# Fitting a helical minibinder to a reductase surface

A phenylalanine sits in a loop of our target, and the starting binder gathered leucine, isoleucine and proline side chains around its ring. The target is a Bacillales protein containing a pyrroline-5-carboxylate reductase catalytic N-terminal domain.

Target sequence: MKIGILGAGKVGRTLGRKFEDVGYDVLYGTRSEREGTMSLQEVASNAQILLLTTPFAAAVDLIQSLRDLDDKIVIDVTNPIAKEFDAIERPEGKSGAEHLQELAPHVRIVKAFNQTGVENLENPNMSMMFIAGDEQESVRAVQDLASKIGFDAHTLRHLKLARELESLAWLWIHYATKERKHRNFAFYLKENSF

Our starting minibinder, 86 residues long: SIEALLEELDDADDEEIRELILQPILQWAFDAKKEGDSSLKELVEAITSNIKNPEIRKEALNFLMDNMDNEEFNKMLSKALKEVDS

In silico complex, binder last:
Amino acid sequence: MKIGILGAGKVGRTLGRKFEDVGYDVLYGTRSEREGTMSLQEVASNAQILLLTTPFAAAVDLIQSLRDLDDKIVIDVTNPIAKEFDAIERPEGKSGAEHLQELAPHVRIVKAFNQTGVENLENPNMSMMFIAGDEQESVRAVQDLASKIGFDAHTLRHLKLARELESLAWLWIHYATKERKHRNFAFYLKENSF
Amino acid sequence: SIEALLEELDDADDEEIRELILQPILQWAFDAKKEGDSSLKELVEAITSNIKNPEIRKEALNFLMDNMDNEEFNKMLSKALKEVDS
Repeated sequence: MKIGILGAGKVGRTLGRKFEDVGYDVLYGTRSEREGTMSLQEVASNAQILLLTTPFAAAVDLIQSLRDLDDKIVIDVTNPIAKEFDAIERPEGKSGAEHLQELAPHVRIVKAFNQTGVENLENPNMSMMFIAGDEQESVRAVQDLASKIGFDAHTLRHLKLARELESLAWLWIHYATKERKHRNFAFYLKENSF
Repeated sequence: SIEALLEELDDADDEEIRELILQPILQWAFDAKKEGDSSLKELVEAITSNIKNPEIRKEALNFLMDNMDNEEFNKMLSKALKEVDS
């Protein structure tokens, strides 16, 4: 099975490396030719699971322009950060993930990996990761990926819960950039025993 | 405003924080693309006027080139990049 990374920014490269480390074959797609990458369309055609790791605005363009996505799992890693850097946008009143799903009705959109900073993608250390989507088989596949790279991965039944996950990501970003002024933290789901 | 956002980018020492700020800047660029070439030109002028650090200015211009499929805009960005290097 091949995993395709759409975008070779820090998030995309980090997730790709984490998947390689646990034995997956990873393809990296970029708009411009770079050493070790191929075209975005070539990645889309040759991978079975794709990760959208570009900025949200670019992901909107890609999901509409790429061919060969039908019935593939596409993981939405993006956050639709508002133009004033003060909130999460709700494109057409929906989450970014729901918006992408409307633009690509035959793609299996799953929301994941958007909820923490890149340092925590590199070293998850059992920090929490929620996986949201409308199709249970796809959500389980992404949960398995998240668990294999070291997250405490939990599933959510409906893609509409991406609204909450994008807000959670914004809370992390706001806290890192406006309050703490550093990125050395992650959220954990602590379970109590009775 | 875009001017405040560009100043915030210019003031950010942490590359990972700059990467977060660049995301809404890209949204401003996509919105300007829908409005036309004059709005794109205004955005490039805002970037060159409001980012004083030349390395951060180059980072912003390259980020936009890497994430937009618009030949005319990329020509504007390339010209601005050459001016930073001169």

That phenylalanine, F85, met binder helices 1 and 2. Helix 2 also ran past the target's K10, K83 and P55, while helix 4 and the following loop reached its R34 and R31. Nothing was measured at the bench: structures and binding outcomes alike were computed.

## The F85 patch and the R31 loop

We began with L20->Y in helix 2 and N74->D in helix 5, and predicted binding was greatly improved. The tyrosine kept leucine's contacts with target F85 and I173 and also reached W172, plausibly suiting this aromatic neighborhood. The aspartate formed a salt bridge to target R31, where asparagine had lacked a steady partner. Either could have helped, and both entered the running best.

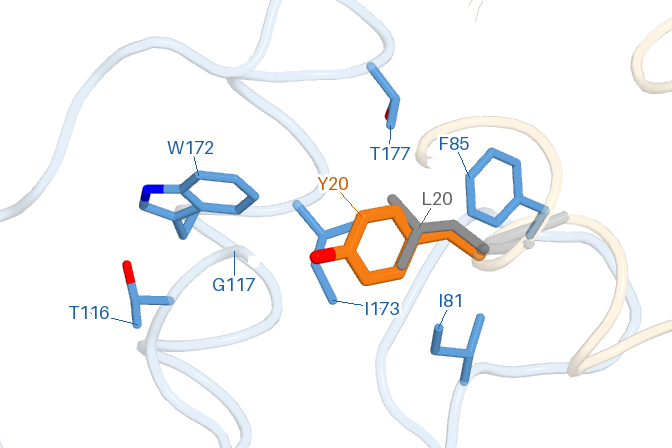
L20->Y near target F85, W172 and I173, with the old side chain gray, the new one orange and target residues blue. Dashes in these pictures mark polar contacts in a single prediction; the text counts only contacts that most of the models share.

M65->K in helix 4, together with D74->R, reduced predicted binding. Target R31 lost its backbone hydrogen bond with position 65 and its salt bridge with 74, and binder D66 let go of target R34. Added positive charge was probably unwelcome beside these arginines.

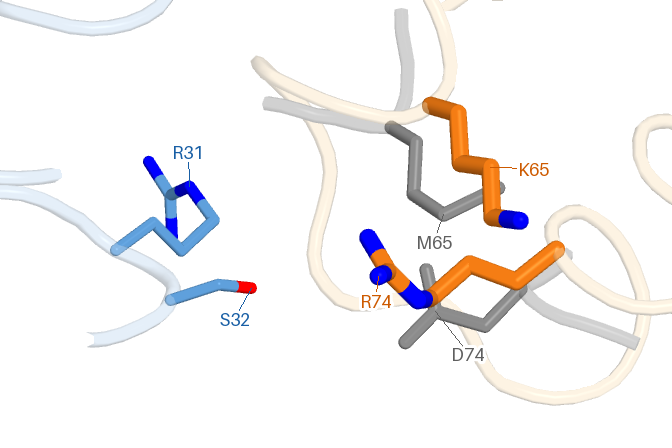
D74->R and M65->K, with target R31 and S32.

## Along helix 2, from K10 to P55 and K83

The next design paired E15->T in helix 2 with N67->F in helix 4, and predicted binding was reduced. Position 15 only grazed target K10 either way. The phenylalanine kept target P55 and added T54 and A58, so broader contact did not ensure a better design.

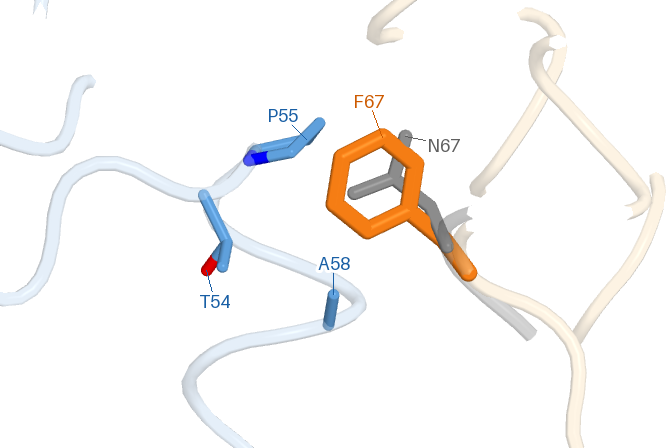
N67->F beside target T54, P55 and A58.

With I21->V and Q27->H, both in helix 2, predicted binding was sharply reduced. Valine still lay against target F85, and histidine against K83. Elsewhere, a salt bridge to target R183 shifted from binder D14 to E16. These contacts do not explain so large a loss.

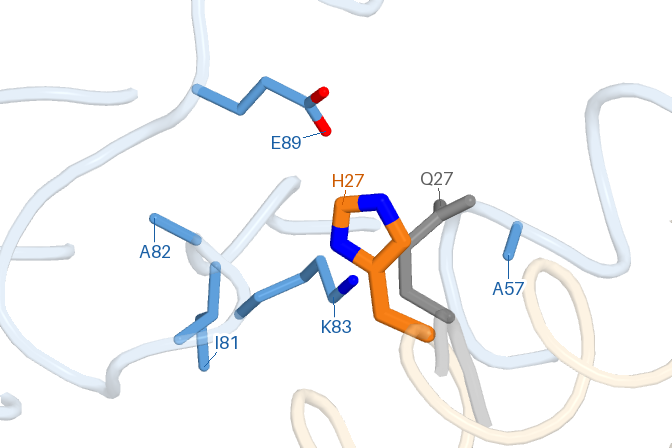
Q27->H among target A57, I81, A82 and K83.

Combining W28->F in helix 2 with F63->M in helix 4 reduced predicted binding. Phenylalanine still touched target K83 but, lacking tryptophan's ring NH, could not hydrogen-bond to its backbone. Methionine gave up the old ring's contact with target P55. Either loss may have mattered.

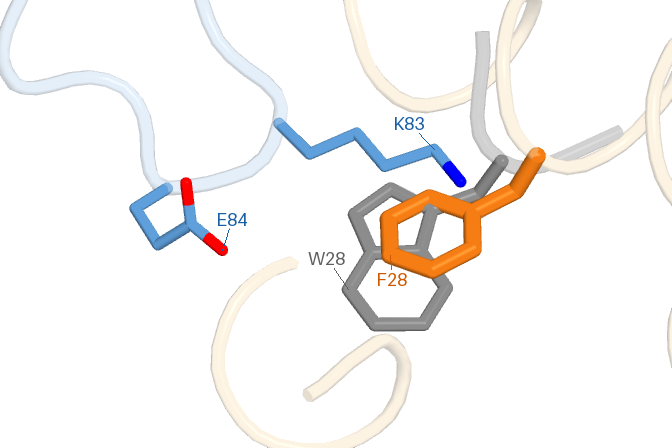
W28->F next to target K83 and E84.

E8->P in helix 1 came with E16->Q in helix 2, and predicted binding was greatly reduced. Proline, a poor fit for most helices, lost the contact with target F85 and the salt bridge to K178. Neutral glutamine stayed against target V118 and R183 but lost the bridge to K10.

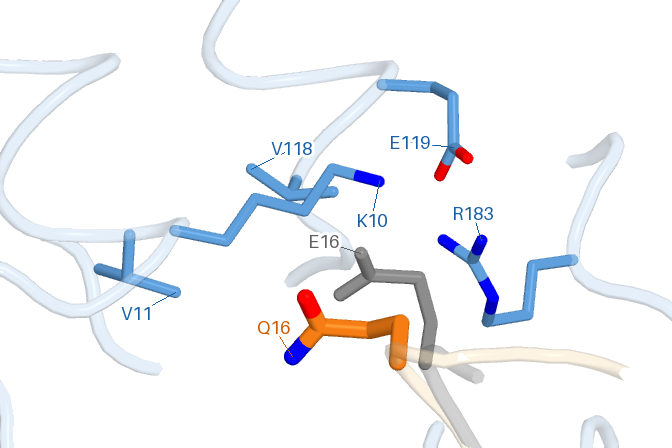
E16->Q among target K10, V118, E119 and R183.

For E19->P and L26->F, both in helix 2, the result was a large reduction in predicted binding. E19 had only brushed target K10, while the ring at 26 added target A58 to P55 and A57. Proline may have distorted the helix, or the ring crowded its neighbors: binder F30 lost its own contact with A58.

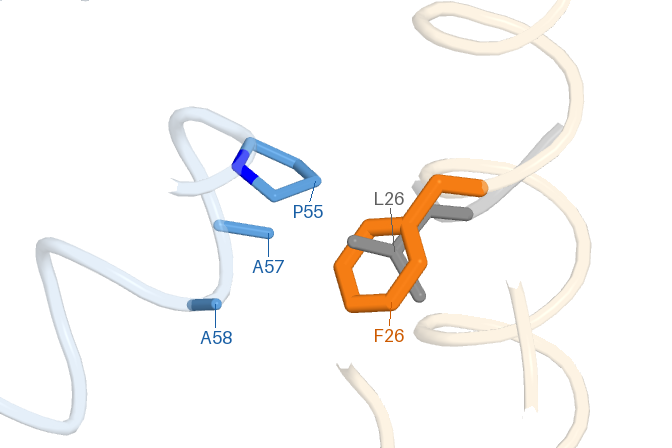
L26->F beside target P55, A57 and A58.

E16->Y plus M65->E left predicted binding reduced. Tyrosine still touched target K10, V118 and R183 but could not form the salt bridge, and binder E19 paired with K10 instead. Position 65 kept its backbone hydrogen bond to target R31. The missing charge at 16 was one possible cause.

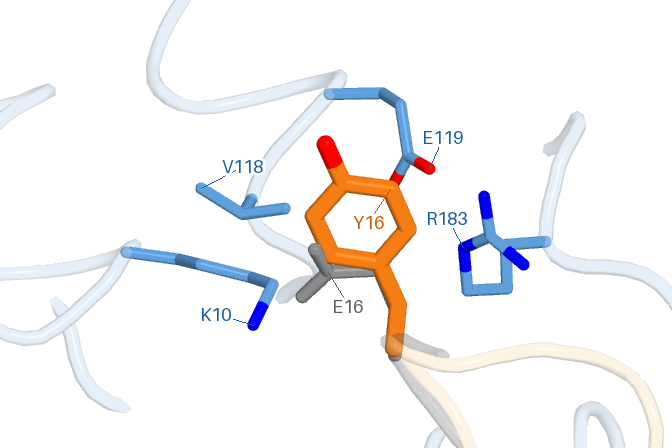
E16->Y with target K10, V118, E119 and R183.

When I21->V was paired with N67->A, predicted binding was strongly reduced. Valine again touched target F85, but alanine lost P55, and binder M65 lost its hydrogen bond to target R31. Both designs carrying V21 fared very poorly, hinting that F85 prefers the fuller isoleucine, although that mutation never came alone.

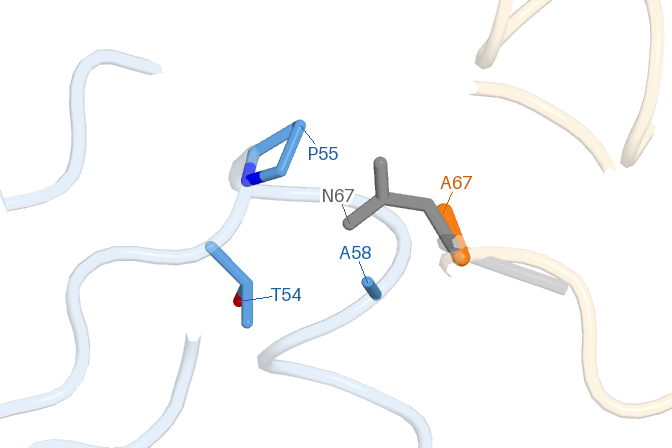
N67->A near target T54, P55 and A58.

## The charged edges at R31 and K10

On its own, D74->E reduced predicted binding. The longer acid kept the salt bridge to target R31, while binder I17 lost contact with target R183 elsewhere. The contacts offer no clear explanation, but matching the charge was evidently not enough.

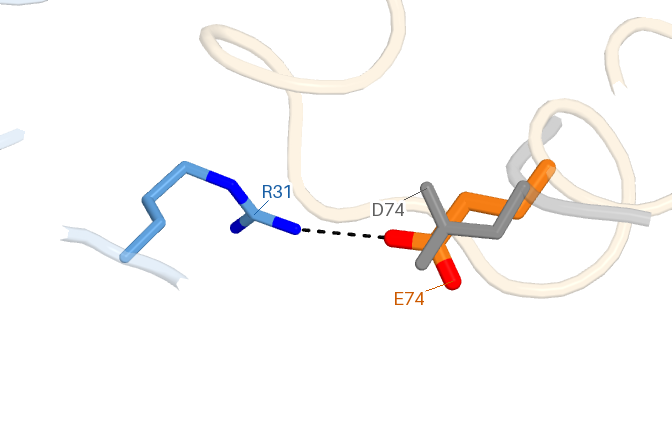
D74->E with target R31.

The design with E19->D and D74->N showed reduced predicted binding. It traded salt bridges, gaining one between position 19 and target K10 while losing the one between 74 and target R31. The effects of the two mutations could not be separated.

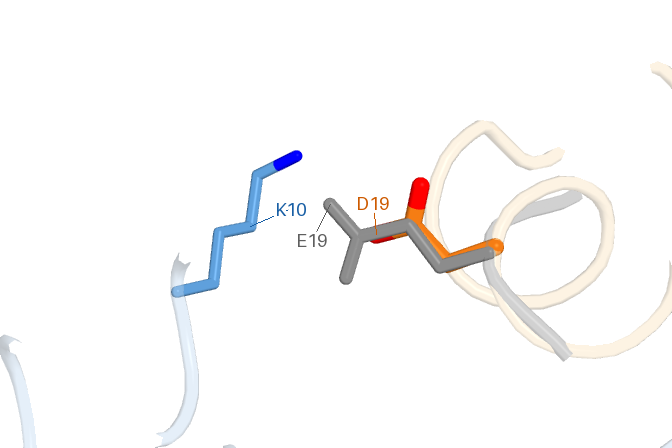
E19->D with target K10.

After E15->K and Q23->D, both in helix 2, predicted binding was reduced. Lysine lost the glancing contact with target K10, perhaps through repulsion. Glutamine had spanned target P55 and I81, whereas the shorter, charged aspartate reached only P55 and probably suited that nonpolar surface less well.

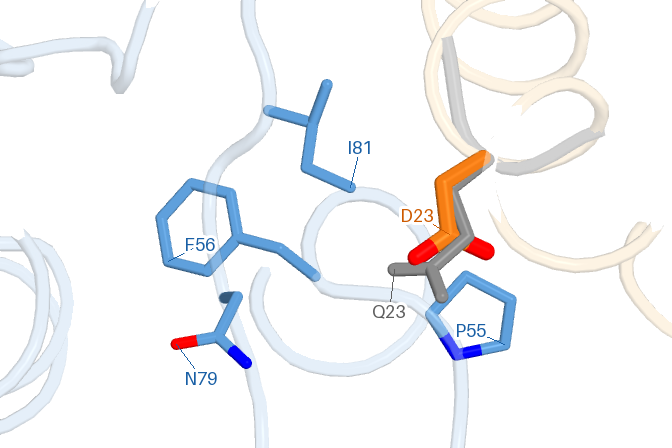
Q23->D among target P55, F56, N79 and I81.

M68->V alone, in the loop after helix 4, greatly reduced predicted binding. The backbone hydrogen bond to target R31 faded to a faint contact, and binder L26 lost target A57. In this setting, the branched side chain may have shifted the loop.

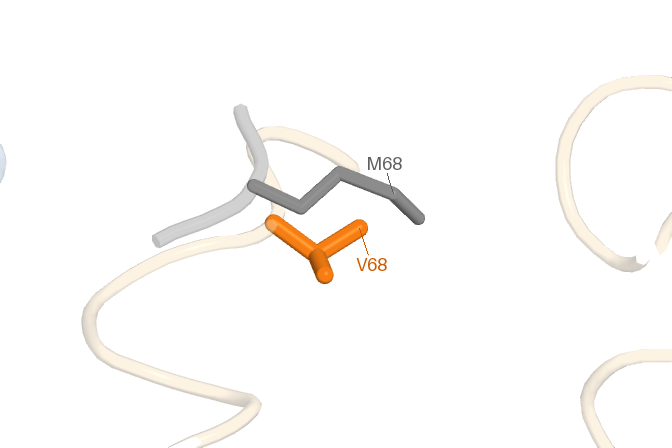
M68->V, with no target residue near enough to be drawn.

## The P55 surface and its flanking loops

The single mutation L26->V improved predicted binding and joined the running best. Valine kept target P55 and released A57, while at the other end of the site binder E19 settled against target K10. The gain is not obvious from the contacts, though a smaller side chain may have let helix 2 sit more comfortably.

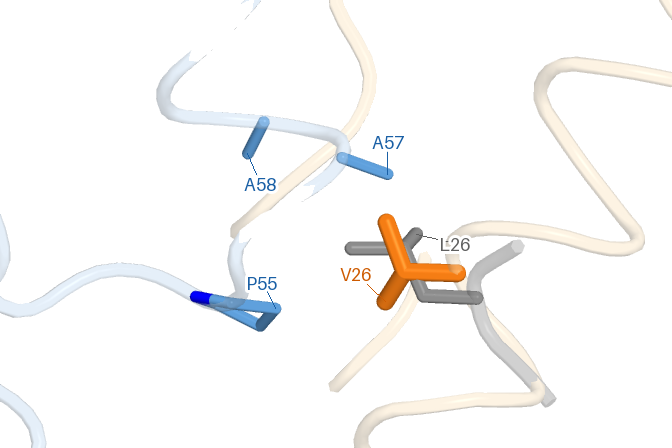
L26->V beside target P55, A57 and A58.

With D74->S, predicted binding was essentially unchanged, so the running best kept D74. Serine lost the salt bridge to target R31, while binder D69 gained contact with that arginine and perhaps compensated. The bridge from 74 therefore seemed dispensable here.

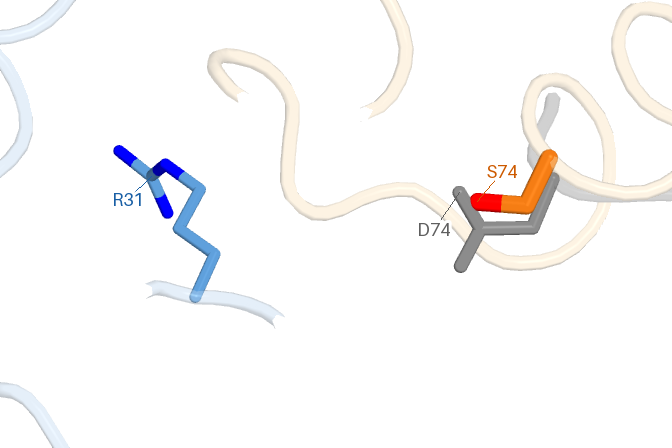
D74->S with target R31.

F30->Y in helix 2, combined with M68->V, improved predicted binding, and both were carried forward. Tyrosine kept target A57, A58 and D61, and its hydroxyl may have suited the polar edge by that aspartate. This time V68 retained the backbone hydrogen bond to target R31. Valine's earlier cost apparently depended on its surroundings, and neither mutation can take sole credit here.

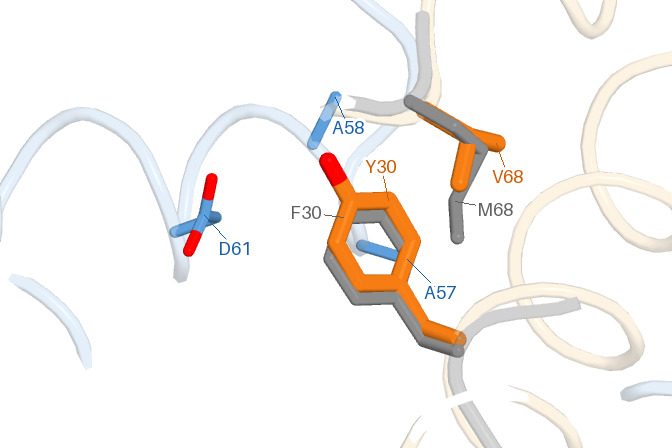
F30->Y and M68->V, with target A57, A58 and D61.

L5->W in helix 1, alongside W28->Y, reduced predicted binding. Leucine had rested on target F85, but the bulkier tryptophan only skimmed that loop, and binder E8 lost F85 too. Tyrosine at 28, like phenylalanine before it, touched target K83 without hydrogen-bonding to its backbone.

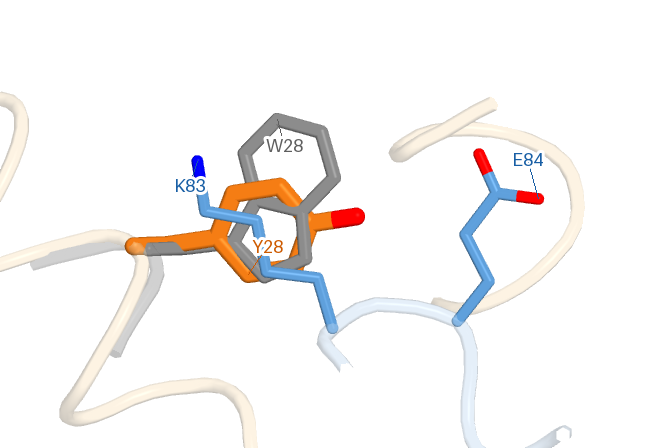
W28->Y next to target K83 and E84.

With F63->Y and N67->L in helix 4, predicted binding was reduced. Both positions stayed on target P55, and leucine added T54, so the contacts leave this result unexplained.

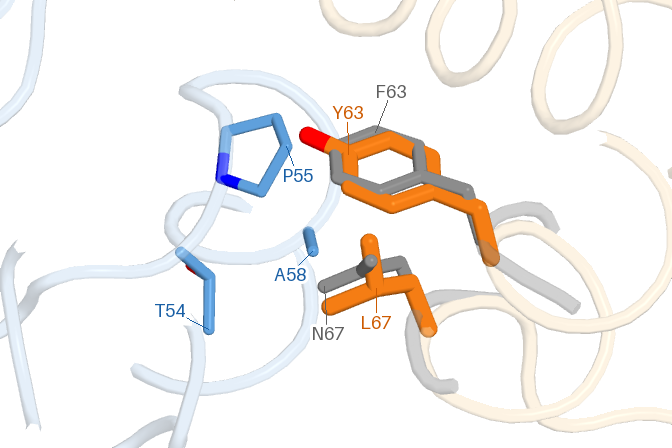
N67->L and F63->Y near target T54, P55 and A58.

## The whole interface

The best design overall carried L20->Y, L26->V, F30->Y, M68->V and N74->D, and its predicted binding was greatly improved over the start, with a confidently modelled interface.

Final sequence: SIEALLEELDDADDEEIREYILQPIVQWAYDAKKEGDSSLKELVEAITSNIKNPEIRKEALNFLMDNVDNEEFDKMLSKALKEVDS

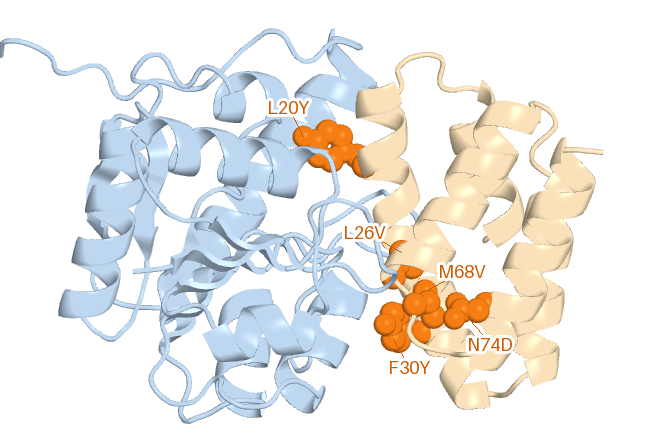
The final complex, with the target pale blue, the binder pale orange and the side chains that differ from the start as orange spheres.

So what did this target want? The predictions favored an interface carried by helix 2, with binder L5, Y20, I21 and P24 forming a nonpolar cradle for target F85 and the tyrosine reaching W172. They favored tryptophan at 28, the only ring tried there that hydrogen-bonded to the backbone of target K83. Around target P55 and A58, they favored a compact valine at 26, flanked by binder Q23, Y30, F63 and N67.

At the edges, the favored designs set binder acids against target bases: E8 with K178, E16 with K10, D31 with K83, D66 with R34 and D69 with R31. They also kept backbone hydrogen bonds from binder positions 65 and 68 to R31. At 74, serine served about as well as aspartate, while glutamate did worse.

The predictions argued against prolines at binder positions 8 and 19, positive charges facing target K10 or R31, shorter side chains at 21 and 23, and nonpolar replacements for N67. Those warnings came from paired mutations, so each remains an inference.